# Substitutions in a nanobody against a Schistosoma SCP domain protein

The target is an SCP domain-containing protein from the parasitic flatworm Schistosoma, and the sequence used here may be a single domain of it. The binding site combines a helical face with a neighbouring strand and nearby loops.

Target sequence: MSRLDDFREDCFRAHNEKRLLHGVCALRHSLALDKTAQDWAEALLLEDGIKNSPLSSRGEVGESISVRTSTGTHVDMQGHEVVNTWHSDAENYNYENGKGPAGNFTQLVWSSTREVGFGKACGPGKCVVVAHYRPPGNVLGRYLENVFRPKESVKEGVKQPIRNTFALNNGKYFL

Starting nanobody (VHH): DVQLVESGGGLVQPGGSLRLSCAASESISDSSLMAWYRQGPGEQRELVAVIGSSGRSKYADSVKGRFTISRDNAKNMVYLLMSNLRPEDTAVYYCNRFLDDPWGQGTQVTVSS

In silico complex, binder last:
């Protein structure tokens, strides 16, 4: 099993641990979504900044992105580390009205999402992680029926800076 | 450290073709991006082509449509197929992981009538 396969398994396990905490069904791991996520992670390694993929912009997948930068030569991200960071955005989500800047959290626990895949691309001083989800979450107007409170409150810390973004969907695509 | 050895350069007439090879001393299967660079006489080193593990490739505008980058992870090889060569393609060509150090000796390509 390659280092990338170990990373993907770590991400997958961490996703389903958080989904269990929020009372939603486990995701299935998708090799096809691994490929699309990997392609975008590699594209972002070549670019300055963070932007959503064409697939995500067309509403074909949900998307979460993390970028870590460092002045040192060794920069990486572990799967559970990234997922914990995405989940920690729950602090910014209002369960009563379905609002808040928490799109990586809401996609992570989106009840109707069924599949996930992961990519990671690292070079000197930069590491990019991408997750792709199908059906996409973060559908405007559908948060309250897809995002549920955990069975008990969870607070997690972040030790290194990670920059994140997520895809928004305006209800154009739904499966 | 990964050692990368370039080969396949030479003297070729305009319009000719060459295939450059890059042999890695250890596995490149986990290397996300591999690249070819070149440095012409009195010029700075420039990116020529890059290829990811997913098969995505990108090319400098000056070589688009004429050069093809490929990789064989099982053999730890990266290739650059150069077609329709021009005198402006004369350079030392280097293979590396994207944005990594150090550089090998490279392989000289000379396009001259």
């Amino acid at each position: 099993m390659s280092r990338l396969d170990d990373f993907r398994e770590d991400c997958f396990r961490a996703h389903n641990e958080k989904r269990l905490l929020h009372g939603v069904c486990a995701l299935r791991h998708s090799l096809a979504l691994d490929k699309t996520a990997q392609d975008w992670a590699e594209a972002l390694l070549l670019e300055d900044g963070i932007k959503n993929s064409p697939l995500s912009s067309r509403g074909e997948v949900g998307e979460s992105i993390s970028v870590r930068t460092s002045t040192g030569t060794h920069v990486d991200m572990q799967g559970h580390e990234v997922v914990n960071t995405w989940h920690s955005d729950a602090e910014n989500y209002n369960y009563e009205n379905g609002k808040g800047p928490a799109g990586n959290f809401t996609q992570l626990v989106w009840s109707s999402t069924r599949e996930v895949g992961f990519g990671k691309a690292c070079g000197p001083g930069k590491c990019v992680v991408v997750a792709h989800y199908r059906p996409p979450g973060n559908v405007l107007g559908r948060y309250l029926e897809n995002v549920f409170r955990p069975k008990e409150s969870v607070k997690e810390g972040v030790k290194q800076p990670i920059r994140n973004t997520f895809a928004l969907n305006n209800g154009k695509y739904f499966l | 450290d990964v050692q990368l050895v370039e080969s396949g350069g030479g003297l070729v007439q305009p319009g000719g073709s060459l295939r450059l090879s890059c042999a890695a001393s250890e596995s490149i299967s986990d290397s996300s991006l591999m690249a070819w660079y070149r440095q012409g006489p009195g010029e700075q080193r420039e990116l020529v082509a890059v290829i990811g593990s997913s098969g995505r490739s990108k090319y400098a505008d000056s070589v688009k449509g004429r050069f093809t980058i490929s990789r064989d992870n099982a053999k730890n090889m990266v290739y650059l197929l150069m077609s329709n060569l021009r005198p402006e393609d004369t350079a030392v060509y280097y293979c590396n992981r994207f944005l990594d150090d150090p550089w090998g000796q490279g392989t000289q390509v000379t396009v001259s009538s």

Residues are numbered sequentially along each chain, not by an antibody scheme. All structures and binding outcomes here come from computation, and none has been measured.

The target's helical face runs from polar K35, Q38, D39 and E42 to hydrophobic A43, L45 and L46, while the strand contributes K120 to P124. Each variant is built on and compared with the incumbent, the best design so far.

## 1. V50→T + F98→W

Q: What happens with a threonine in CDR2 and a larger aromatic ring in CDR3?

A: V50→T + F98→W is a poorer predicted binder than the starting design. Binder V50 originally rests against target L46, and F98 grazes target L45, L46 and P124. The variant cannot be placed reliably, so its contacts are unknown. Either added polarity or added bulk could be responsible, and neither substitution is kept.

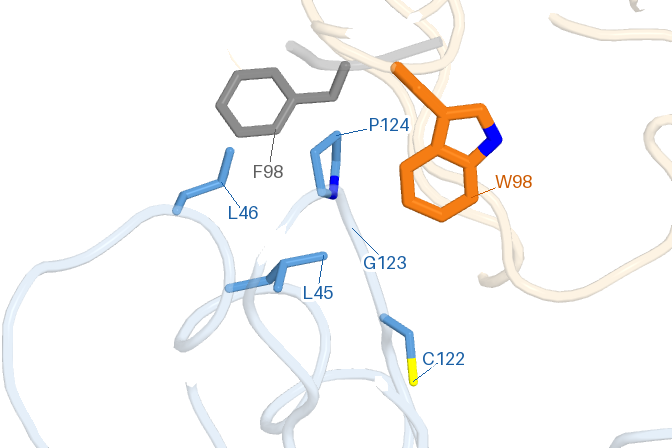
F98→W is overlaid on the earlier pose, with the old side chain gray, the new one orange and target L45, L46 and C122 to P124 blue. In every panel, a dashed line is a polar contact in that particular model; some don't hold up in repeat predictions, and the text doesn't count them.

## 2. L33→M

Q: How does an unbranched hydrophobic chain compare with leucine in CDR1?

A: L33→M is a better predicted binder and becomes the incumbent. Leucine lies against target E42, L45 and L46. Methionine keeps the E42 and L46 contacts, while binder S32 gains hydrogen bonds to target Q38 and E42. The more flexible chain may let the loop settle against the helix.

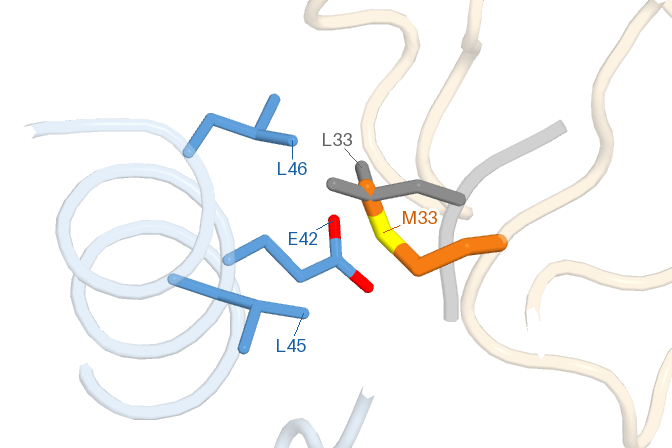
L33→M is shown beside target E42, L45 and L46.

## 3. R56→K

Q: What follows from exchanging one positive side chain for another in CDR2?

A: R56→K is a far poorer predicted binder and is dropped. Arginine forms a salt bridge with target D39 and leans on A43, whereas the lysine variant finds no dependable pose. Positive charge alone appears insufficient, and arginine's flat, hydrogen-bonding end group may matter.

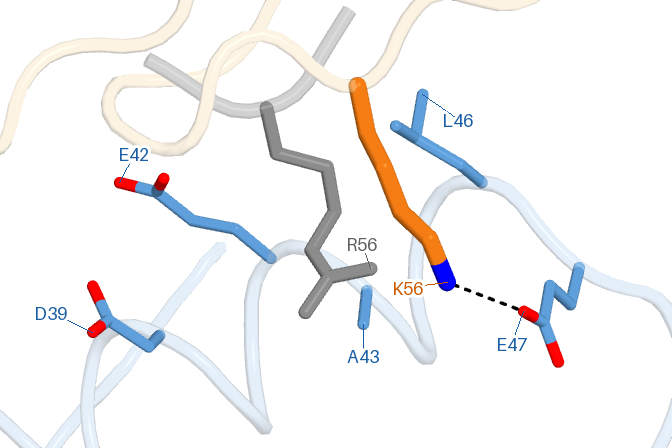
R56→K appears with target D39, E42, A43, L46 and E47.

## 4. S53→N

Q: How does an amide fare in place of a CDR2 hydroxyl?

A: S53→N gives a poorer predicted binder, so serine stays. Binder S53 hydrogen-bonds to target E42 through its backbone and side chain. With asparagine, the nanobody's placement is uncertain. The longer side chain may not fit that close arrangement.

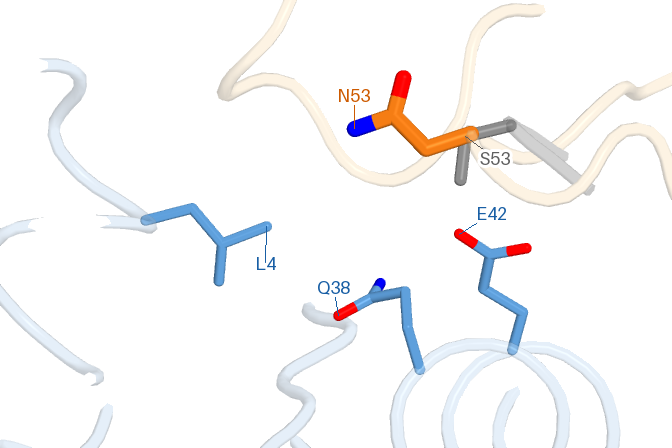
S53→N is drawn with target L4, Q38 and E42.

## 5. K58→L

Q: What if a CDR2 lysine becomes hydrophobic?

A: With K58→L, the nanobody is a far poorer predicted binder, and the incumbent stands. Lysine lies against target L46 and hydrogen-bonds to its backbone. A leucine side chain cannot make that bond, but the variant has no trustworthy pose from which to confirm a cause.

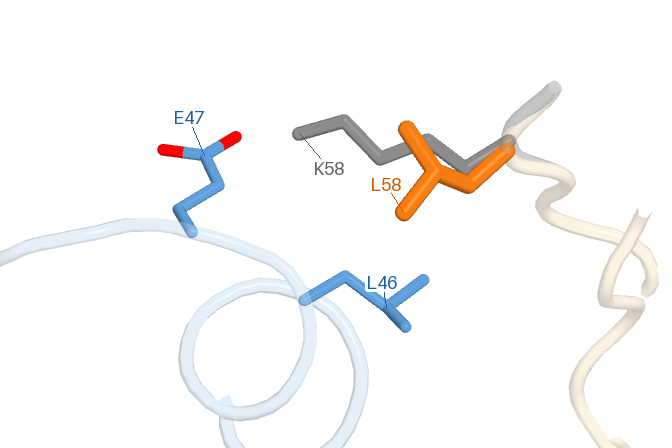
K58→L is overlaid on the earlier pose beside target L46 and E47.

## 6. K58→I

Q: What does isoleucine do at the same position?

A: K58→I is also a far poorer predicted binder and is discarded. No reliable pose shows whether anything replaces lysine's contacts with target L46. Both replacements are branched and uncharged, which suggests that lysine's reach, flexibility or charge is useful.

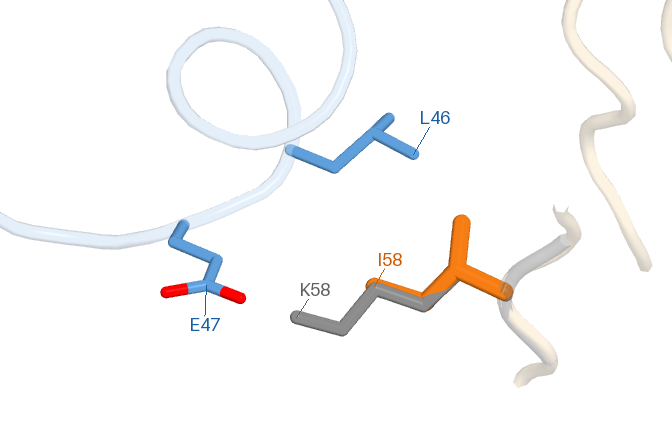
K58→I is superimposed on the earlier pose near target L46 and E47.

## 7. R56→D

Q: What is the effect of reversing the charge at binder position 56?

A: R56→D makes a far poorer predicted binder, so arginine remains. The variant has no settled pose. An acid would replace the salt-bridge partner of target D39 and sit near target E42, making repulsion a plausible cause.

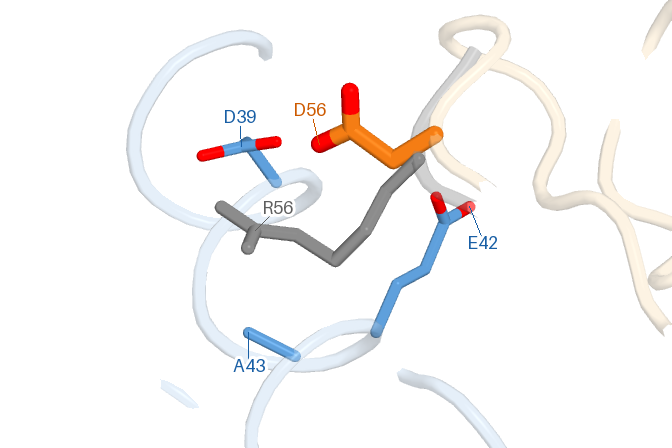
R56→D is overlaid on the earlier pose with target D39, E42 and A43.

## 8. S54→F

Q: What happens when a small CDR2 residue becomes aromatic?

A: S54→F is a better predicted binder and is carried forward. Serine touches and hydrogen-bonds to target D39. Phenylalanine gives up that bond but spreads across target K35, Q38 and D39. Even polar residues have carbon-rich stretches, and covering them probably outweighs the lost bond.

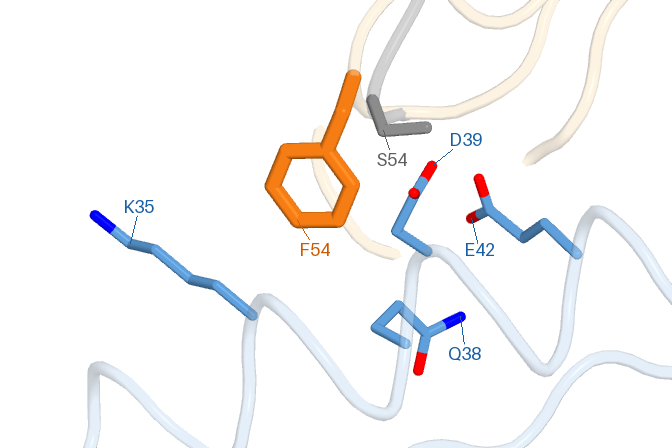
S54→F is shown with target K35, Q38, D39 and E42.

## 9. R56→H

Q: How does histidine compare with arginine in CDR2?

A: R56→H yields a better predicted binder, the new incumbent. The salt bridge gives way to hydrogen bonds with the side chain and backbone of target D39, and the ring sits against E42 as well as A43. Histidine and arginine share a flat hydrogen-bond donor group that lysine and aspartate lack, which may explain the pattern here.

Binder K58 meanwhile loses its hydrogen bond to target L46, so that bond alone may not explain the earlier preference for K58.

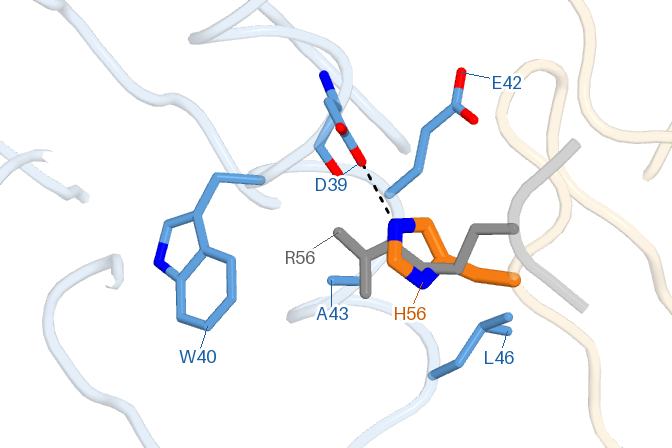
R56→H appears among target D39, W40, E42, A43 and L46.

## 10. S32→T

Q: What does an extra methyl group do in CDR1?

A: S32→T leaves predicted binding about the same and is not adopted. In this incumbent, binder S32 no longer holds a steady contact, and threonine only brushes target E42. The exchange seems to alter little at the interface.

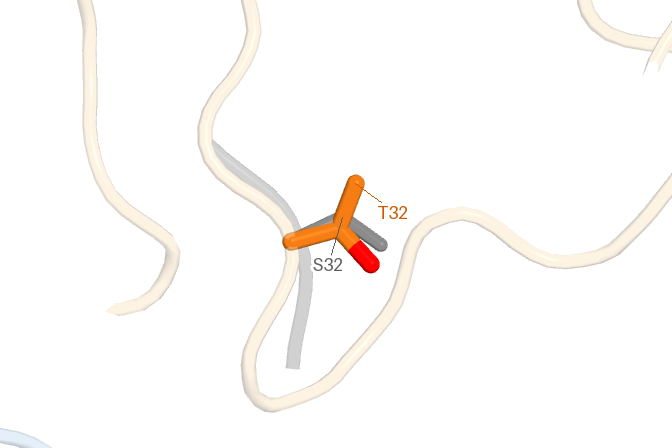
S32→T is shown with no target residue close enough to draw.

## 11. L99→W

Q: What comes of placing a large ring in CDR3?

A: L99→W is a comparable predicted binder, so the incumbent stays. Leucine touches target G123, and tryptophan extends to T73 and P124 as well. The contacts do not explain why this wider coverage brings no gain.

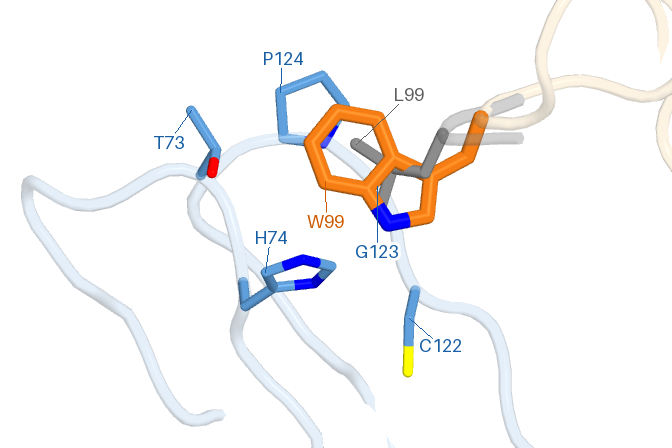
L99→W is drawn with target T73, H74 and C122 to P124.

## 12. F98→Y + L99→G

Q: What if CDR3 gains a hydroxyl and loses the adjacent side chain?

A: F98→Y + L99→G is a better predicted binder, and both substitutions are kept. Tyrosine covers target L45, G123 and P124, as phenylalanine does in the preceding incumbent. Glycine gives up leucine's contact with target G123 and only skims H74 and P124. The hydroxyl or a freer backbone could help, but neither substitution is tested alone.

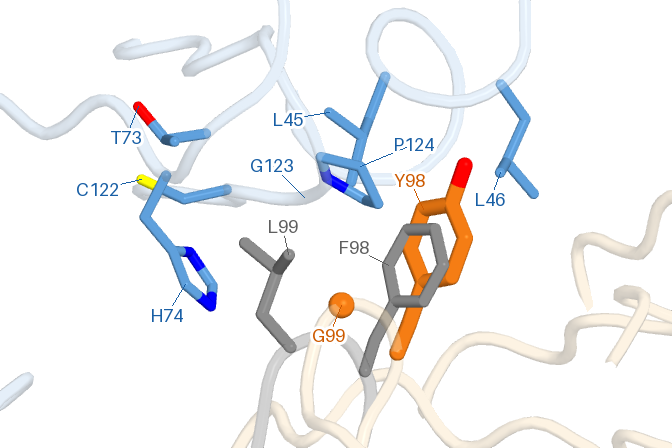
F98→Y + L99→G appears with target L45, L46, T73, H74 and C122 to P124.

## 13. D100→R

Q: How does the design respond to a charge reversal in CDR3?

A: D100→R produces a better predicted binder and takes over as incumbent. Aspartate has no lasting contact, whereas arginine rests on target H74, although it also approaches the like charge of target R3. Binder D30 gains contact with target S2, while binder S31 and F54 lose packing against target Q38 and E42, respectively. The new contacts may outweigh these costs, but no single cause is clear.

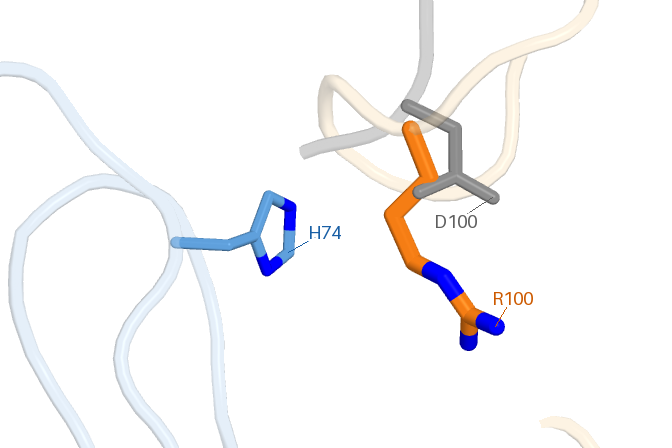
D100→R is shown beside target H74.

## 14. Y98→T

Q: What happens when binder position 98 has a hydroxyl but no ring?

A: Y98→T is a far poorer predicted binder, and tyrosine is retained. Its ring spans target L45 on the helix and G123 and P124 on the strand. Threonine makes only glancing contact with target C122, G123 and P124, and is probably too short to bridge the two surfaces.

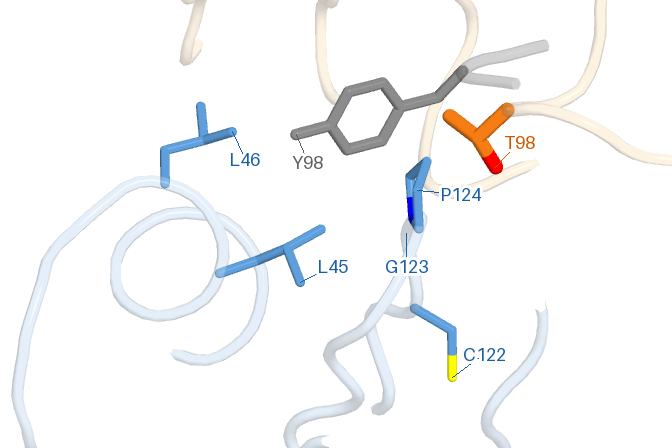
Y98→T is drawn with target L45, L46 and C122 to P124.

## 15. F54→H

Q: How does a polar ring compare with phenylalanine in CDR2?

A: F54→H gives a poorer predicted binder and is set aside. Histidine keeps the packing against target Q38 and D39 and the backbone hydrogen bond to E42. At target K35, it trades packing for a hydrogen bond to the backbone. As the comparison with serine also suggests, hydrophobic coverage seems worth more here than an added polar bond.

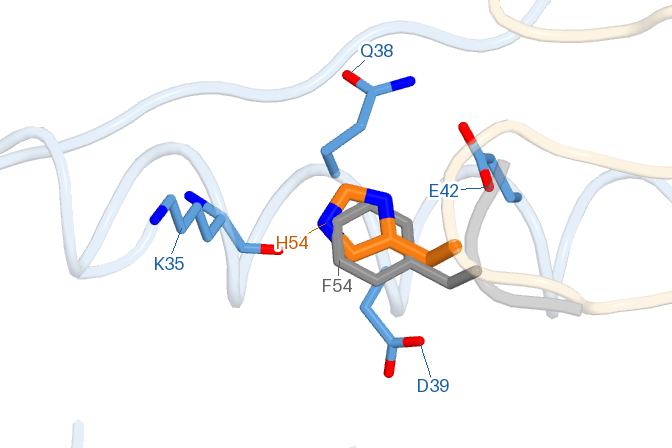
F54→H appears with target K35, Q38, D39 and E42.

## 16. Y98→V + G99→R

Q: What do valine and arginine do together in CDR3?

A: Y98→V + G99→R is a far poorer predicted binder, so neither is kept. In the incumbent, Y98 lies on target L45, G123 and P124, and G99 lightly touches target H74 and P124. The variant cannot be positioned with confidence. Loss of the ring would fit the threonine result, but arginine's bulk or charge may contribute.

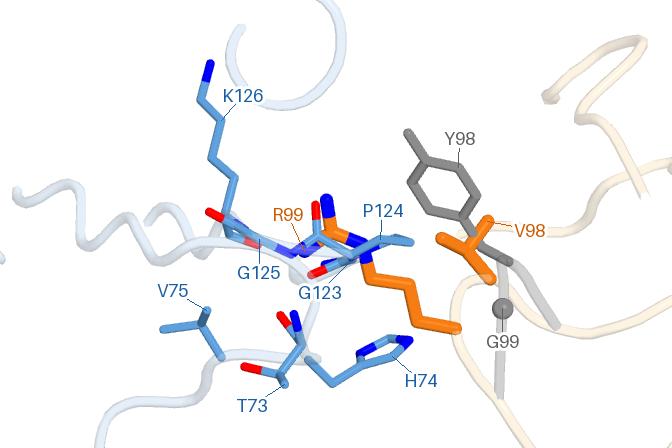
Y98→V + G99→R is overlaid on the earlier pose near target T73 to V75 and G123 to K126.

## 17. S53→K

Q: What does a long, positive side chain do at binder position 53?

A: S53→K is a poorer predicted binder, leaving the incumbent in place. The binder's backbone still hydrogen-bonds to target E42, but the side-chain bond disappears and no salt bridge replaces it. Together with the asparagine result, this suggests that a short hydroxyl suits the geometry.

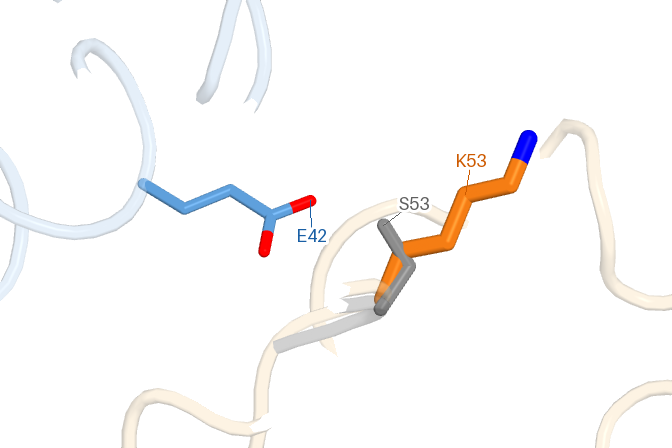
S53→K is shown beside target E42.

## The resulting design

The best design is variant 13, which carries L33→M + S54→F + R56→H + F98→Y + L99→G + D100→R. It is a far better predicted binder than the start, and its interface is modelled with confidence.

Final sequence: DVQLVESGGGLVQPGGSLRLSCAASESISDSSMMAWYRQGPGEQRELVAVIGSFGHSKYADSVKGRFTISRDNAKNMVYLLMSNLRPEDTAVYYCNRYGRDPWGQGTQVTVSS

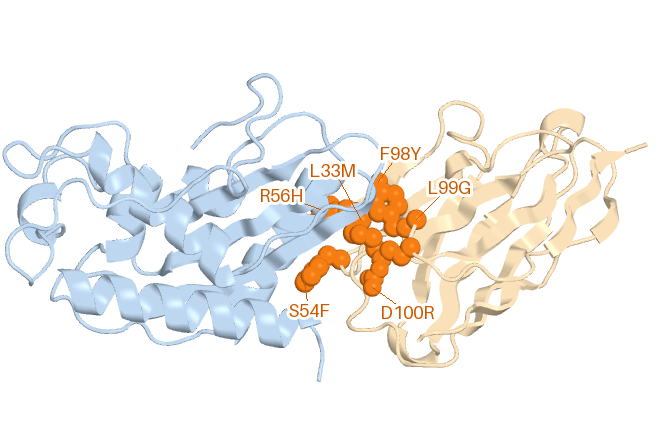
The whole final complex has the target in pale blue and the binder in pale orange, with side chains that differ from the start as orange spheres.

## What this target wants from a binder

Along the target helix, the predictions favor closely fitted hydrogen bonds surrounded by hydrophobic packing. In CDR2, that means a small hydroxyl at 53 for target E42, a nonpolar ring at 54 over target K35, Q38 and D39, and a flat donor at 56 for target D39, preferably histidine. Binder M33 supplies a flexible hydrophobic chain over target E42, L45 and L46. Binder V50 also touches target L46, and binder S32 hydrogen-bonds to target E42 in the final model, though that contact comes and goes.

In CDR3, the predictions favor an aromatic ring at 98 bridging target L45, G123 and P124, with tyrosine beside G99 the best pairing tried. They also prefer arginine to aspartate at 100, against target H74.

They disfavor asparagine or lysine at binder position 53, polar residues in place of F54, lysine or aspartate at 56, small branched residues at 98, and the pair V50→T + F98→W. They also argue against branched hydrophobic replacements for binder K58, even though it makes no steady contact in the final interface.